Designing a nanobody against a bacterial antibiotic biosynthesis monooxygenase

A glutamate on one helix of this bacterial antibiotic biosynthesis monooxygenase sits at the heart of the site, where all three CDR loops of the starting nanobody meet it. Every structure and binding effect here, however plausible, is computed rather than measured.

Target sequence: MSNALTWIVLMSVRDGELDNARTLMREMVESTQAEPGTLAYEWFLTEDSSTCHLYERYADSDAAMVHIGTFGQKYAERFMGCFEPTNVHVYGEPSAEARTALDEFDATYFGTFGGFFR

Starting nanobody: QVQLVESGGGLVQAGDSLRLSCAASGRTDTIAVMAWFRQAPGKEREFVAAISLQFQLTYYADSVRGRFTISKDNAKNTVNLRMNSLKSEDTAIYYCAAARRWMFSRPLTEENVDYWGQGTQVTVSS

Computed backbone of the complex, before any changes:
């Protein structure tokens, strides 16, 4: 999809917060499943549970902004209590609105160079 | 670009409260974070508090946590710093700051600041 927007959030799990992080992740997954424009939303954890990566794919920037809005409204404070984001890498061509929101994670942006998604 | 104007500084007694305001104008749709820094006499400018404009998440320096509150006025491009339980160590010039990029898991650094206000003096006498 030429309008698709993808990013990965690299983060650590804060000391002592793993149980809260797991509870929050499950709530966010359930909430995100209801978003028709969210194409992928996958959380990955290292064996020692200290490092978490979150992979997200959206049909377009408008779909991404629906998710970002829900995150800001419902989850942002708890998320920052459980996780410490260290990097966000964004793939695609975000709208100005999406870029402004992702800049609050100090995101690094990668424009499309080639390839495909099935 | 973005202009920042502080107000609310002054002379107060230890234990008092004071409220600073920072009004932003211009291309404010391009900024991600607004923050306060301070510079005491003979010291380097230090981070005080920041607020995320999209998510309204807040971050505080340890020296002010629990005493200071940063907030955004939803109807205005204005960020406030309410300073309670002021100490003589809080005496400084307080600067409003804004940046286009911020990792809100960390304090904002001077290197990341894109816009500065002129500063407002806060003096806390004991």
């Amino acid at each position: 999809m030429s309008n698709a927007l993808t990013w990965i959030v690299l983060m650590s799990v804060r000391d002592g917060e793993l149980d809260n992080a797991r509870t929050l992740m499950r709530e966010m997954v359930e909430s995100t499943q209801a978003e028709p424009g969210t194409l992928a939303y996958e959380w990955f954890l290292t064996e020692d549970s200290s490092t978490c990566h979150l992979y997200e794919r959206y049909a377009d920037s408008d779909a991404a902004m629906v998710h970002i809005g829900t995150f800001g409204q419902k989850y942002a404070e708890r998320f920052m209590g459980c996780f410490e984001p260290t990097n966000v890498h964004v793939y695609g061509e975000p709208s100005a609105e999406a870029r402004t929101a992702l800049d609050e994670f100090d995101a690094t942006y990668f424009g499309t160079f080639g390839g495909f998604f099935r | 670009q973005v202009q920042l104007v502080e107000s609310g500084g002054g002379l107060v007694q230890a234990g008092d409260s004071l409220r600073l305001s920072c009004a932003a104008s211009g291309r404010t749709d391009t900024i991600a974070v607004m923050a306060w820094f301070r510079q005491a006499p003979g010291k380097e400018r230090e981070f005080v508090a920041a607020i995320s404009l999209q998510f309204q998440l807040t971050y505080y320096a340890d020296s002010v946590r629990g005493r200071f509150t940063i907030s955004k006025d939803n109807a205005k491009n204005t960020v406030n710093l309410r300073m309670n339980s002021l100490k003589s160590e809080d005496t400084a010039i307080y600067y409003c700051a804004a940046a286009r990029r911020w990792m809100f898991s960390r304090p904002l650094t001077e290197e990341n600041v894109d816009y500065w206000g002129q500063g407002t003096q806060v003096t806390v006498s004991s």

Numbering is sequential along each chain, not by an antibody scheme. Target residues, such as that glutamate, target E104, are marked as such; all others are the nanobody's. Each candidate is built on and compared with the reference, the best design so far.

Candidate 1. Problem: In CDR3, W102 forms backbone hydrogen bonds with target D103, F105 and D106, and S105 bonds to target P85's backbone. Do W102Y and S105G send predicted binding up, down or leave it flat? Solution: Up, and both swaps join the reference. Y102 keeps the backbone bonds, G105 has no steady contact, and R106 loses its bond to target T86. These contacts do not explain the gain.

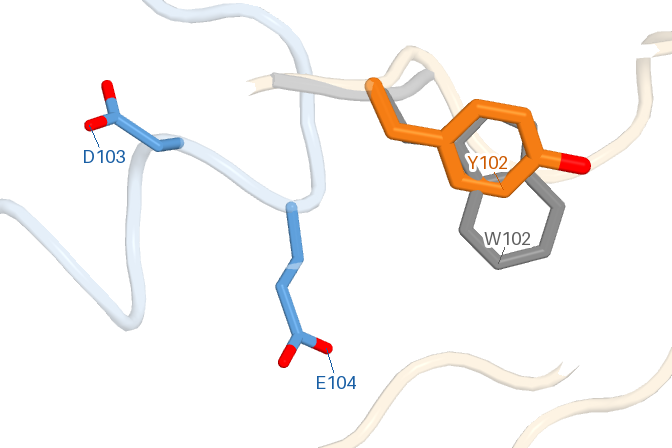
W102Y near target D103 and E104, with the old side chain gray, the new one orange and target residues blue. The close-ups each come from a single predicted structure, whose polar contacts are dashed; a bond that most other predictions lack is treated as absent in the text.

Candidate 2. Problem: M103 in CDR3 rests against target P85, T86, F105 and D106. Is M103L worth synthesizing for tighter binding? Solution: No, it is predicted to bind worse. L103 touches only target F105. Branched leucine probably lacks the reach of flexible methionine.

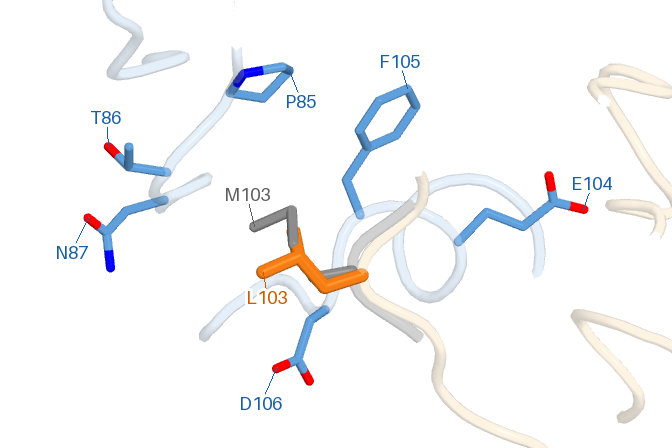
M103L with target P85, T86, F105 and D106.

Candidate 3. Problem: D29 in CDR1 grazes target T100, and S52 in CDR2 hydrogen-bonds to target E104. True or false: D29S with S52Y boosts predicted affinity. Solution: False; it falls sharply, and no reliable pose emerges. Tyrosine may be too bulky for serine's place, though neither swap is tested alone.

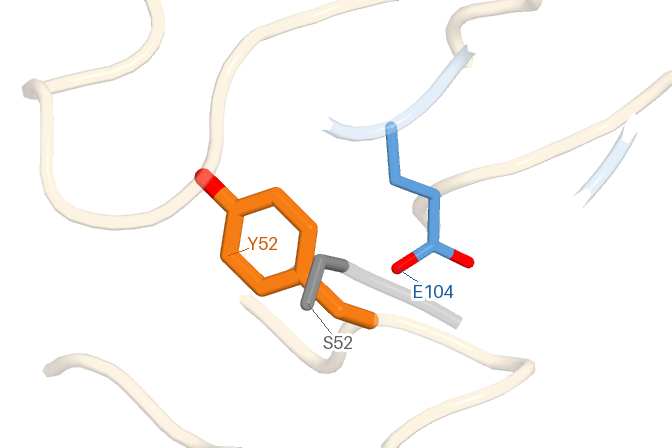
S52Y beside target E104.

Candidate 4. Problem: L57 in CDR2 lies against target A76, E77 and M80, while R106 in CDR3 brushes target P85 and T86. Up, down or flat for L57N with R106N? Solution: Predicted binding is far down, with no trustworthy placement. Polar asparagine may suit leucine's largely greasy patch poorly, but R106N could contribute.

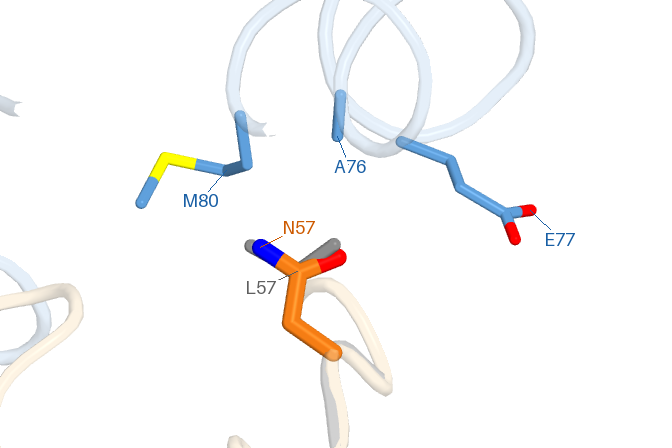
L57N overlaid on the reference pose, with target A76, E77 and M80.

Candidate 5. Problem: F104 in CDR3 touches target M80 and shares a backbone bond with target E104. Is F104L worth making? Solution: Yes, predicted binding improves, and it becomes the reference. L104 keeps both contacts and adds target F105. Y102 now touches and hydrogen-bonds to target E104, and F55 reaches target A76. The smaller hydrophobe seems to let its neighbours settle in.

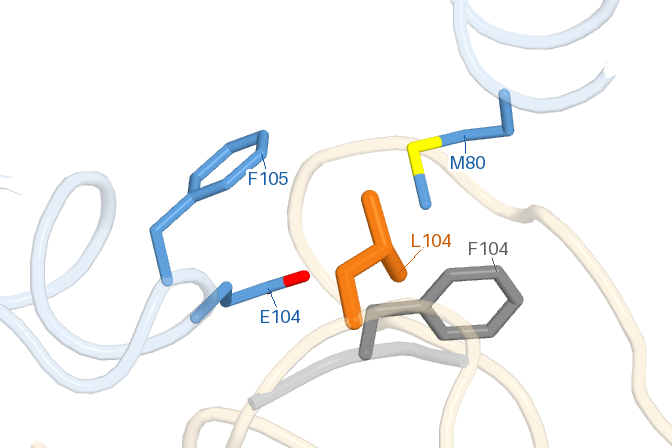
F104L with target M80, E104 and F105.

Candidate 6. Problem: Y102 has its backbone bonds as well as those contacts with target E104. True or false: Y102R raises predicted affinity. Solution: False; it drops steeply. R102 retains only the backbone bond to target D103. Despite the acidic surroundings, a ring probably seats this loop better than a flexible, charged chain.

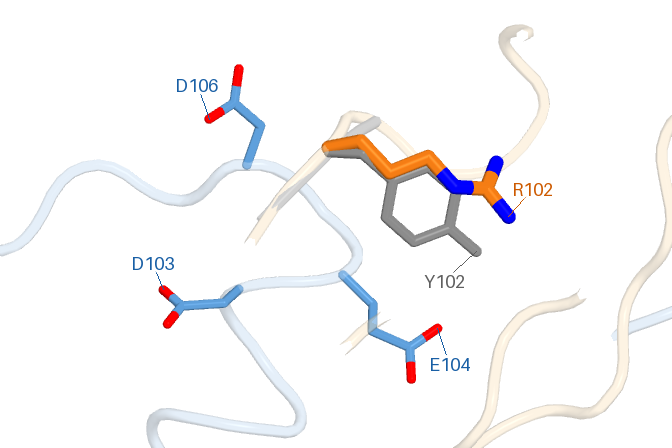
Y102R with target D103, E104 and D106.

Candidate 7. Problem: F55 in CDR2 nestles among target I68, F71, G72, A76, E104 and F105, and R106 bonds to target P85's backbone. Which way do F55Y and R106S move predicted binding? Solution: Far down. Y55 bonds to target A101's backbone but leaves target G72 and A76, and S106 has no lasting contact. The hydroxyl may shift the ring in its hydrophobic pocket, or the lost arginine may matter.

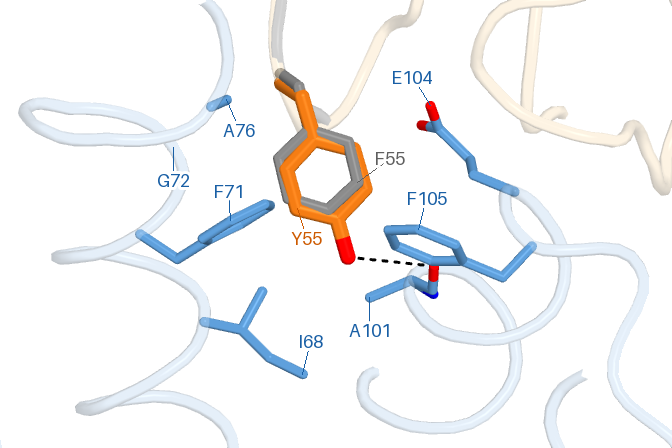
F55Y with target I68, F71, G72, A76, A101 and F105.

Candidate 8. Problem: T30 in CDR1 skims target T100, and Y102 engages target D103 through D106. Is T30Q with Y102R worth synthesizing? Solution: No, it is predicted to bind far worse. Q30 remains peripheral, and R102 again holds only target D103. Y102R, damaging alone, is the likely cause.

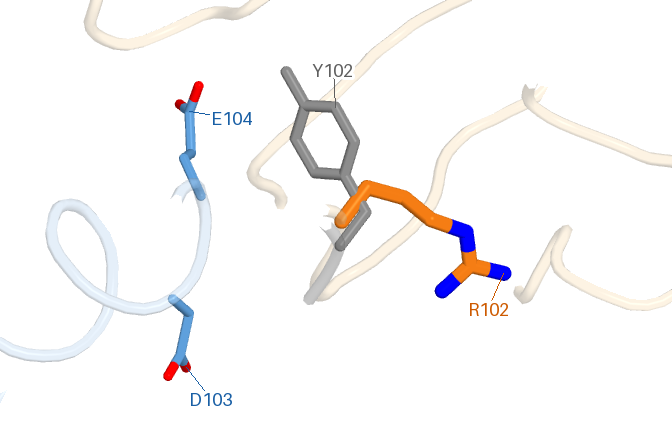
Y102R near target D103 and E104.

Candidate 9. Problem: D29 has a backbone bond to target T100, and Y102's side chain bonds to target E104. True or false: D29N with Y102F boosts predicted affinity. Solution: False; it stays about level, and the reference stands. N29 keeps its bond, while F102 loses only the side-chain hydrogen bond. The ring seems to matter more than the hydroxyl, although a new salt bridge from R106 to target E84 could mask a cost.

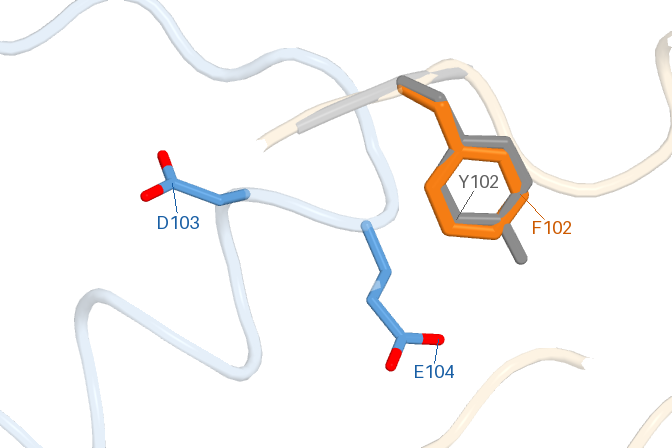
Y102F near target D103 and E104.

Candidate 10. Problem: L53 in CDR2 has a backbone bond to target E104. R101 in CDR3 forms salt bridges with target D103 and D106 and bonds to the backbone of target D106 and A107. Up, down or flat for L53M with R101K? Solution: Up in the prediction, and both swaps carry forward. M53 keeps its bond. K101 still touches both aspartates and bonds to target A107, but without salt bridges. The contacts leave the gain unexplained.

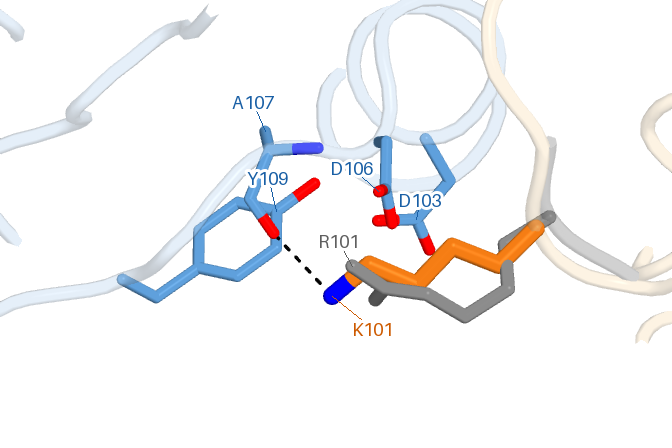
R101K with target D103, D106, A107 and Y109.

Candidate 11. Problem: In CDR2, Q54 touches target I68 and A101 and has a backbone bond to target E104, while Q56 has no steady partner. Is Q54I with Q56E worth making? Solution: No, weaker binding is expected. I54 trades target I68 for packing against target E104, which loses its hydrogen bond from Y102. E56 finds no partner. Isoleucine may fit poorly, or the added charge may hurt near this acidic site.

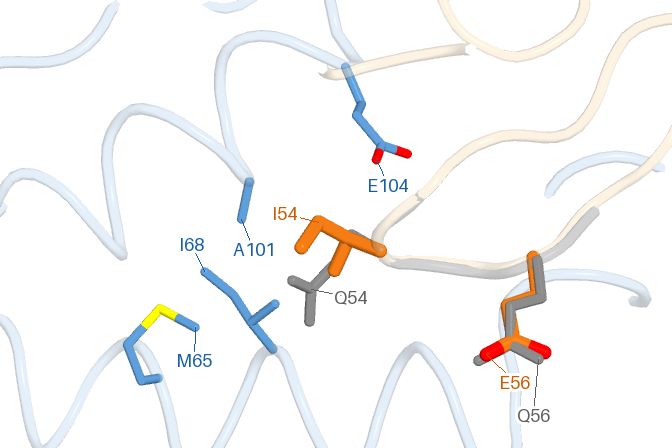
Q54I and Q56E with target M65, I68, A101 and E104.

Candidate 12. Problem: L57 contacts target A76 and E77, and L104 contacts target M80 and F105. True or false: L57F with L104G raises predicted affinity. Solution: False; it goes down. F57 leaves target E77 for target M80 and F105, G104 keeps only its backbone bond, and Y102's side chain comes off target E104. The new ring apparently cannot replace the missing leucine.

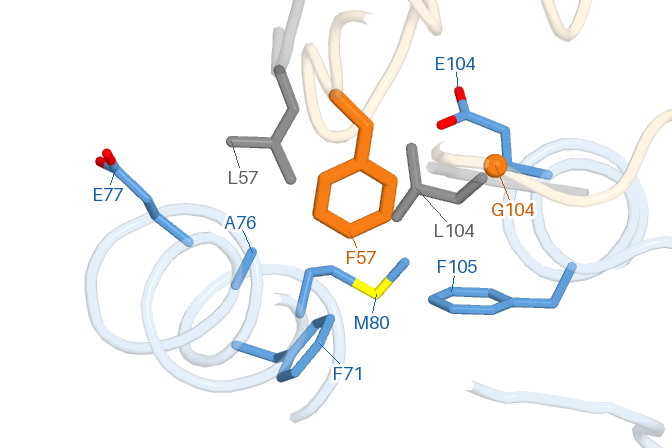
L57F and L104G with target A76, E77, M80 and F105.

Candidate 13. Problem: A32 in CDR1 sits against target E104, and K101 against target D103 and D106. Which way do A32K and K101W move predicted binding? Solution: Far down, with no dependable pose. Lysine may crowd alanine's space, and tryptophan removes a positive charge beside the aspartates. Either could be responsible.

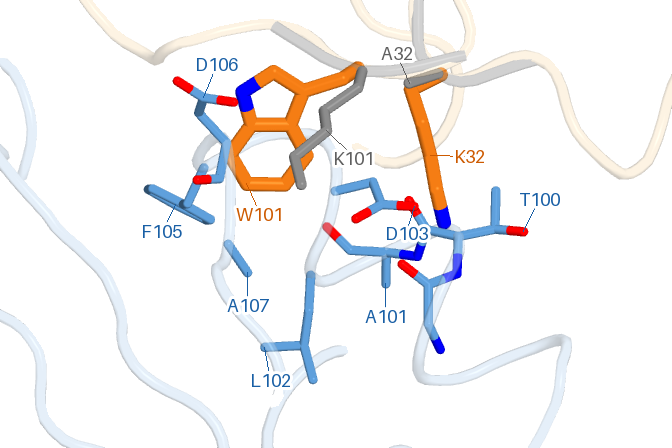
K101W and A32K overlaid on the reference pose, with target T100, D103, D106 and A107.

Candidate 14. Problem: G105 barely reaches target M80, and R106 bonds to target P85's backbone. Is G105V with R106H worth synthesizing? Solution: No, predicted binding is much weaker. V105 only grazes target M80 and P85, and H106 target E84. L57 and Y102 lose contacts too. Valine may strain the loop, or histidine may lack arginine's reach.

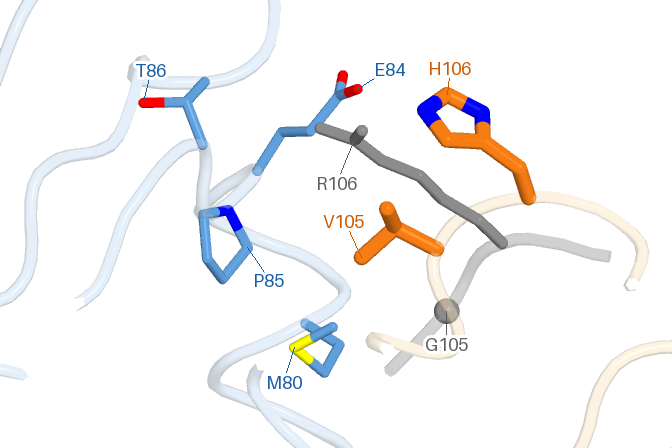
R106H and G105V with target M80, E84, P85 and T86.

Candidate 15. Problem: M53 and Q54 both have backbone bonds to target E104, and Q54 touches target I68 and A101. True or false: M53Q with Q54I boosts predicted affinity. Solution: False; it declines. Both bonds survive, but I54 leaves target I68 for target T100 and E104, and Y102's side chain loses target E104. The resemblance to candidate 11 points toward Q54I.

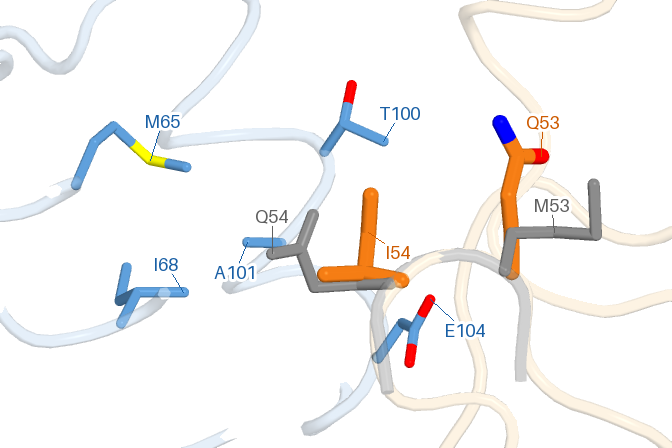
Q54I and M53Q with target I68, T100, A101 and E104.

Candidate 16. Problem: Q54 spans target I68 and A101. Up, down or flat for Q54I alone? Solution: Down in the prediction, so this swap is harmful by itself. Contact with target I68 and Y102's bond to target E104 vanish again. Glutamine's longer, polar side chain probably fits better than branched isoleucine.

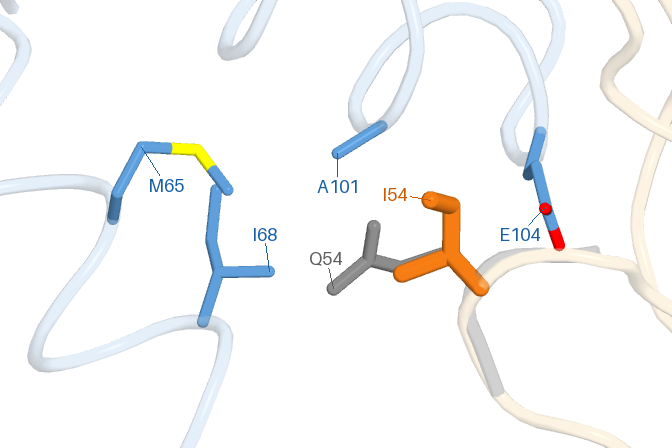
Q54I with target M65, I68, A101 and E104.

Candidate 17. Problem: F55 fills the pocket by target I68, F71 and F105, and Y102 lies against target E104. Is F55Y with Y102R worth making? Solution: No, it is predicted to bind far worse, and no convincing pose appears. Y102R is already costly alone, so F55Y's share remains uncertain.

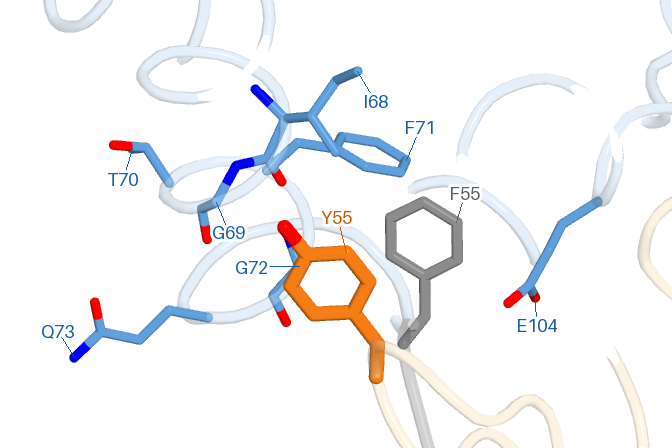
F55Y overlaid on the reference pose, with target I68, F71, G72 and E104.

The best design overall is candidate 10, carrying L53M, R101K, W102Y, F104L and S105G. Its modelled interface is confident, and it is predicted to bind far better than the start.

Final nanobody: QVQLVESGGGLVQAGDSLRLSCAASGRTDTIAVMAWFRQAPGKEREFVAAISMQFQLTYYADSVRGRFTISKDNAKNTVNLRMNSLKSEDTAIYYCAAARKYMLGRPLTEENVDYWGQGTQVTVSS

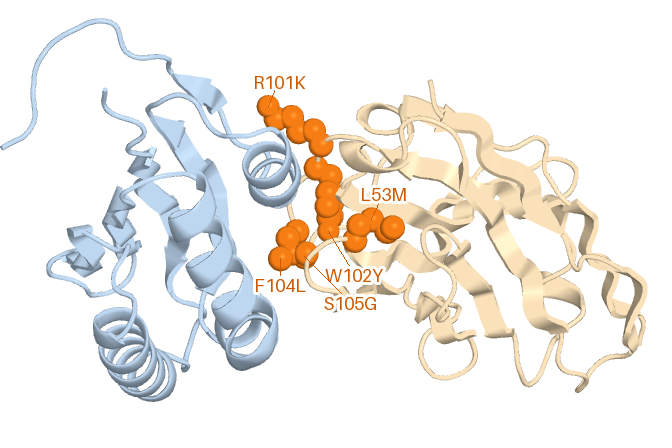
The final complex, with the target pale blue, the nanobody pale orange and side chains that differ from the start as orange spheres.

The predictions favor a binder that surrounds target E104 with small A32 and S52 and with backbone bonds from positions 53, 54 and 104. They favor tyrosine or phenylalanine at 102, and a positive side chain at 101 beside target D103 and D106. Hydrophobic packing comes from F55 between the helices, L57 at target A76, long M103 at target P85 and T86, and medium-sized L104 at target M80 and F105. Q54 and R106 hold the edges.

The clearest swaps to avoid are Y102R, M103L and Q54I, each predicted to weaken binding alone. Paired swaps also caution, less certainly, against bulk at 32, 52 or 105, added polarity at 55 or 57, tryptophan at 101, glycine at 104, and replacing R106.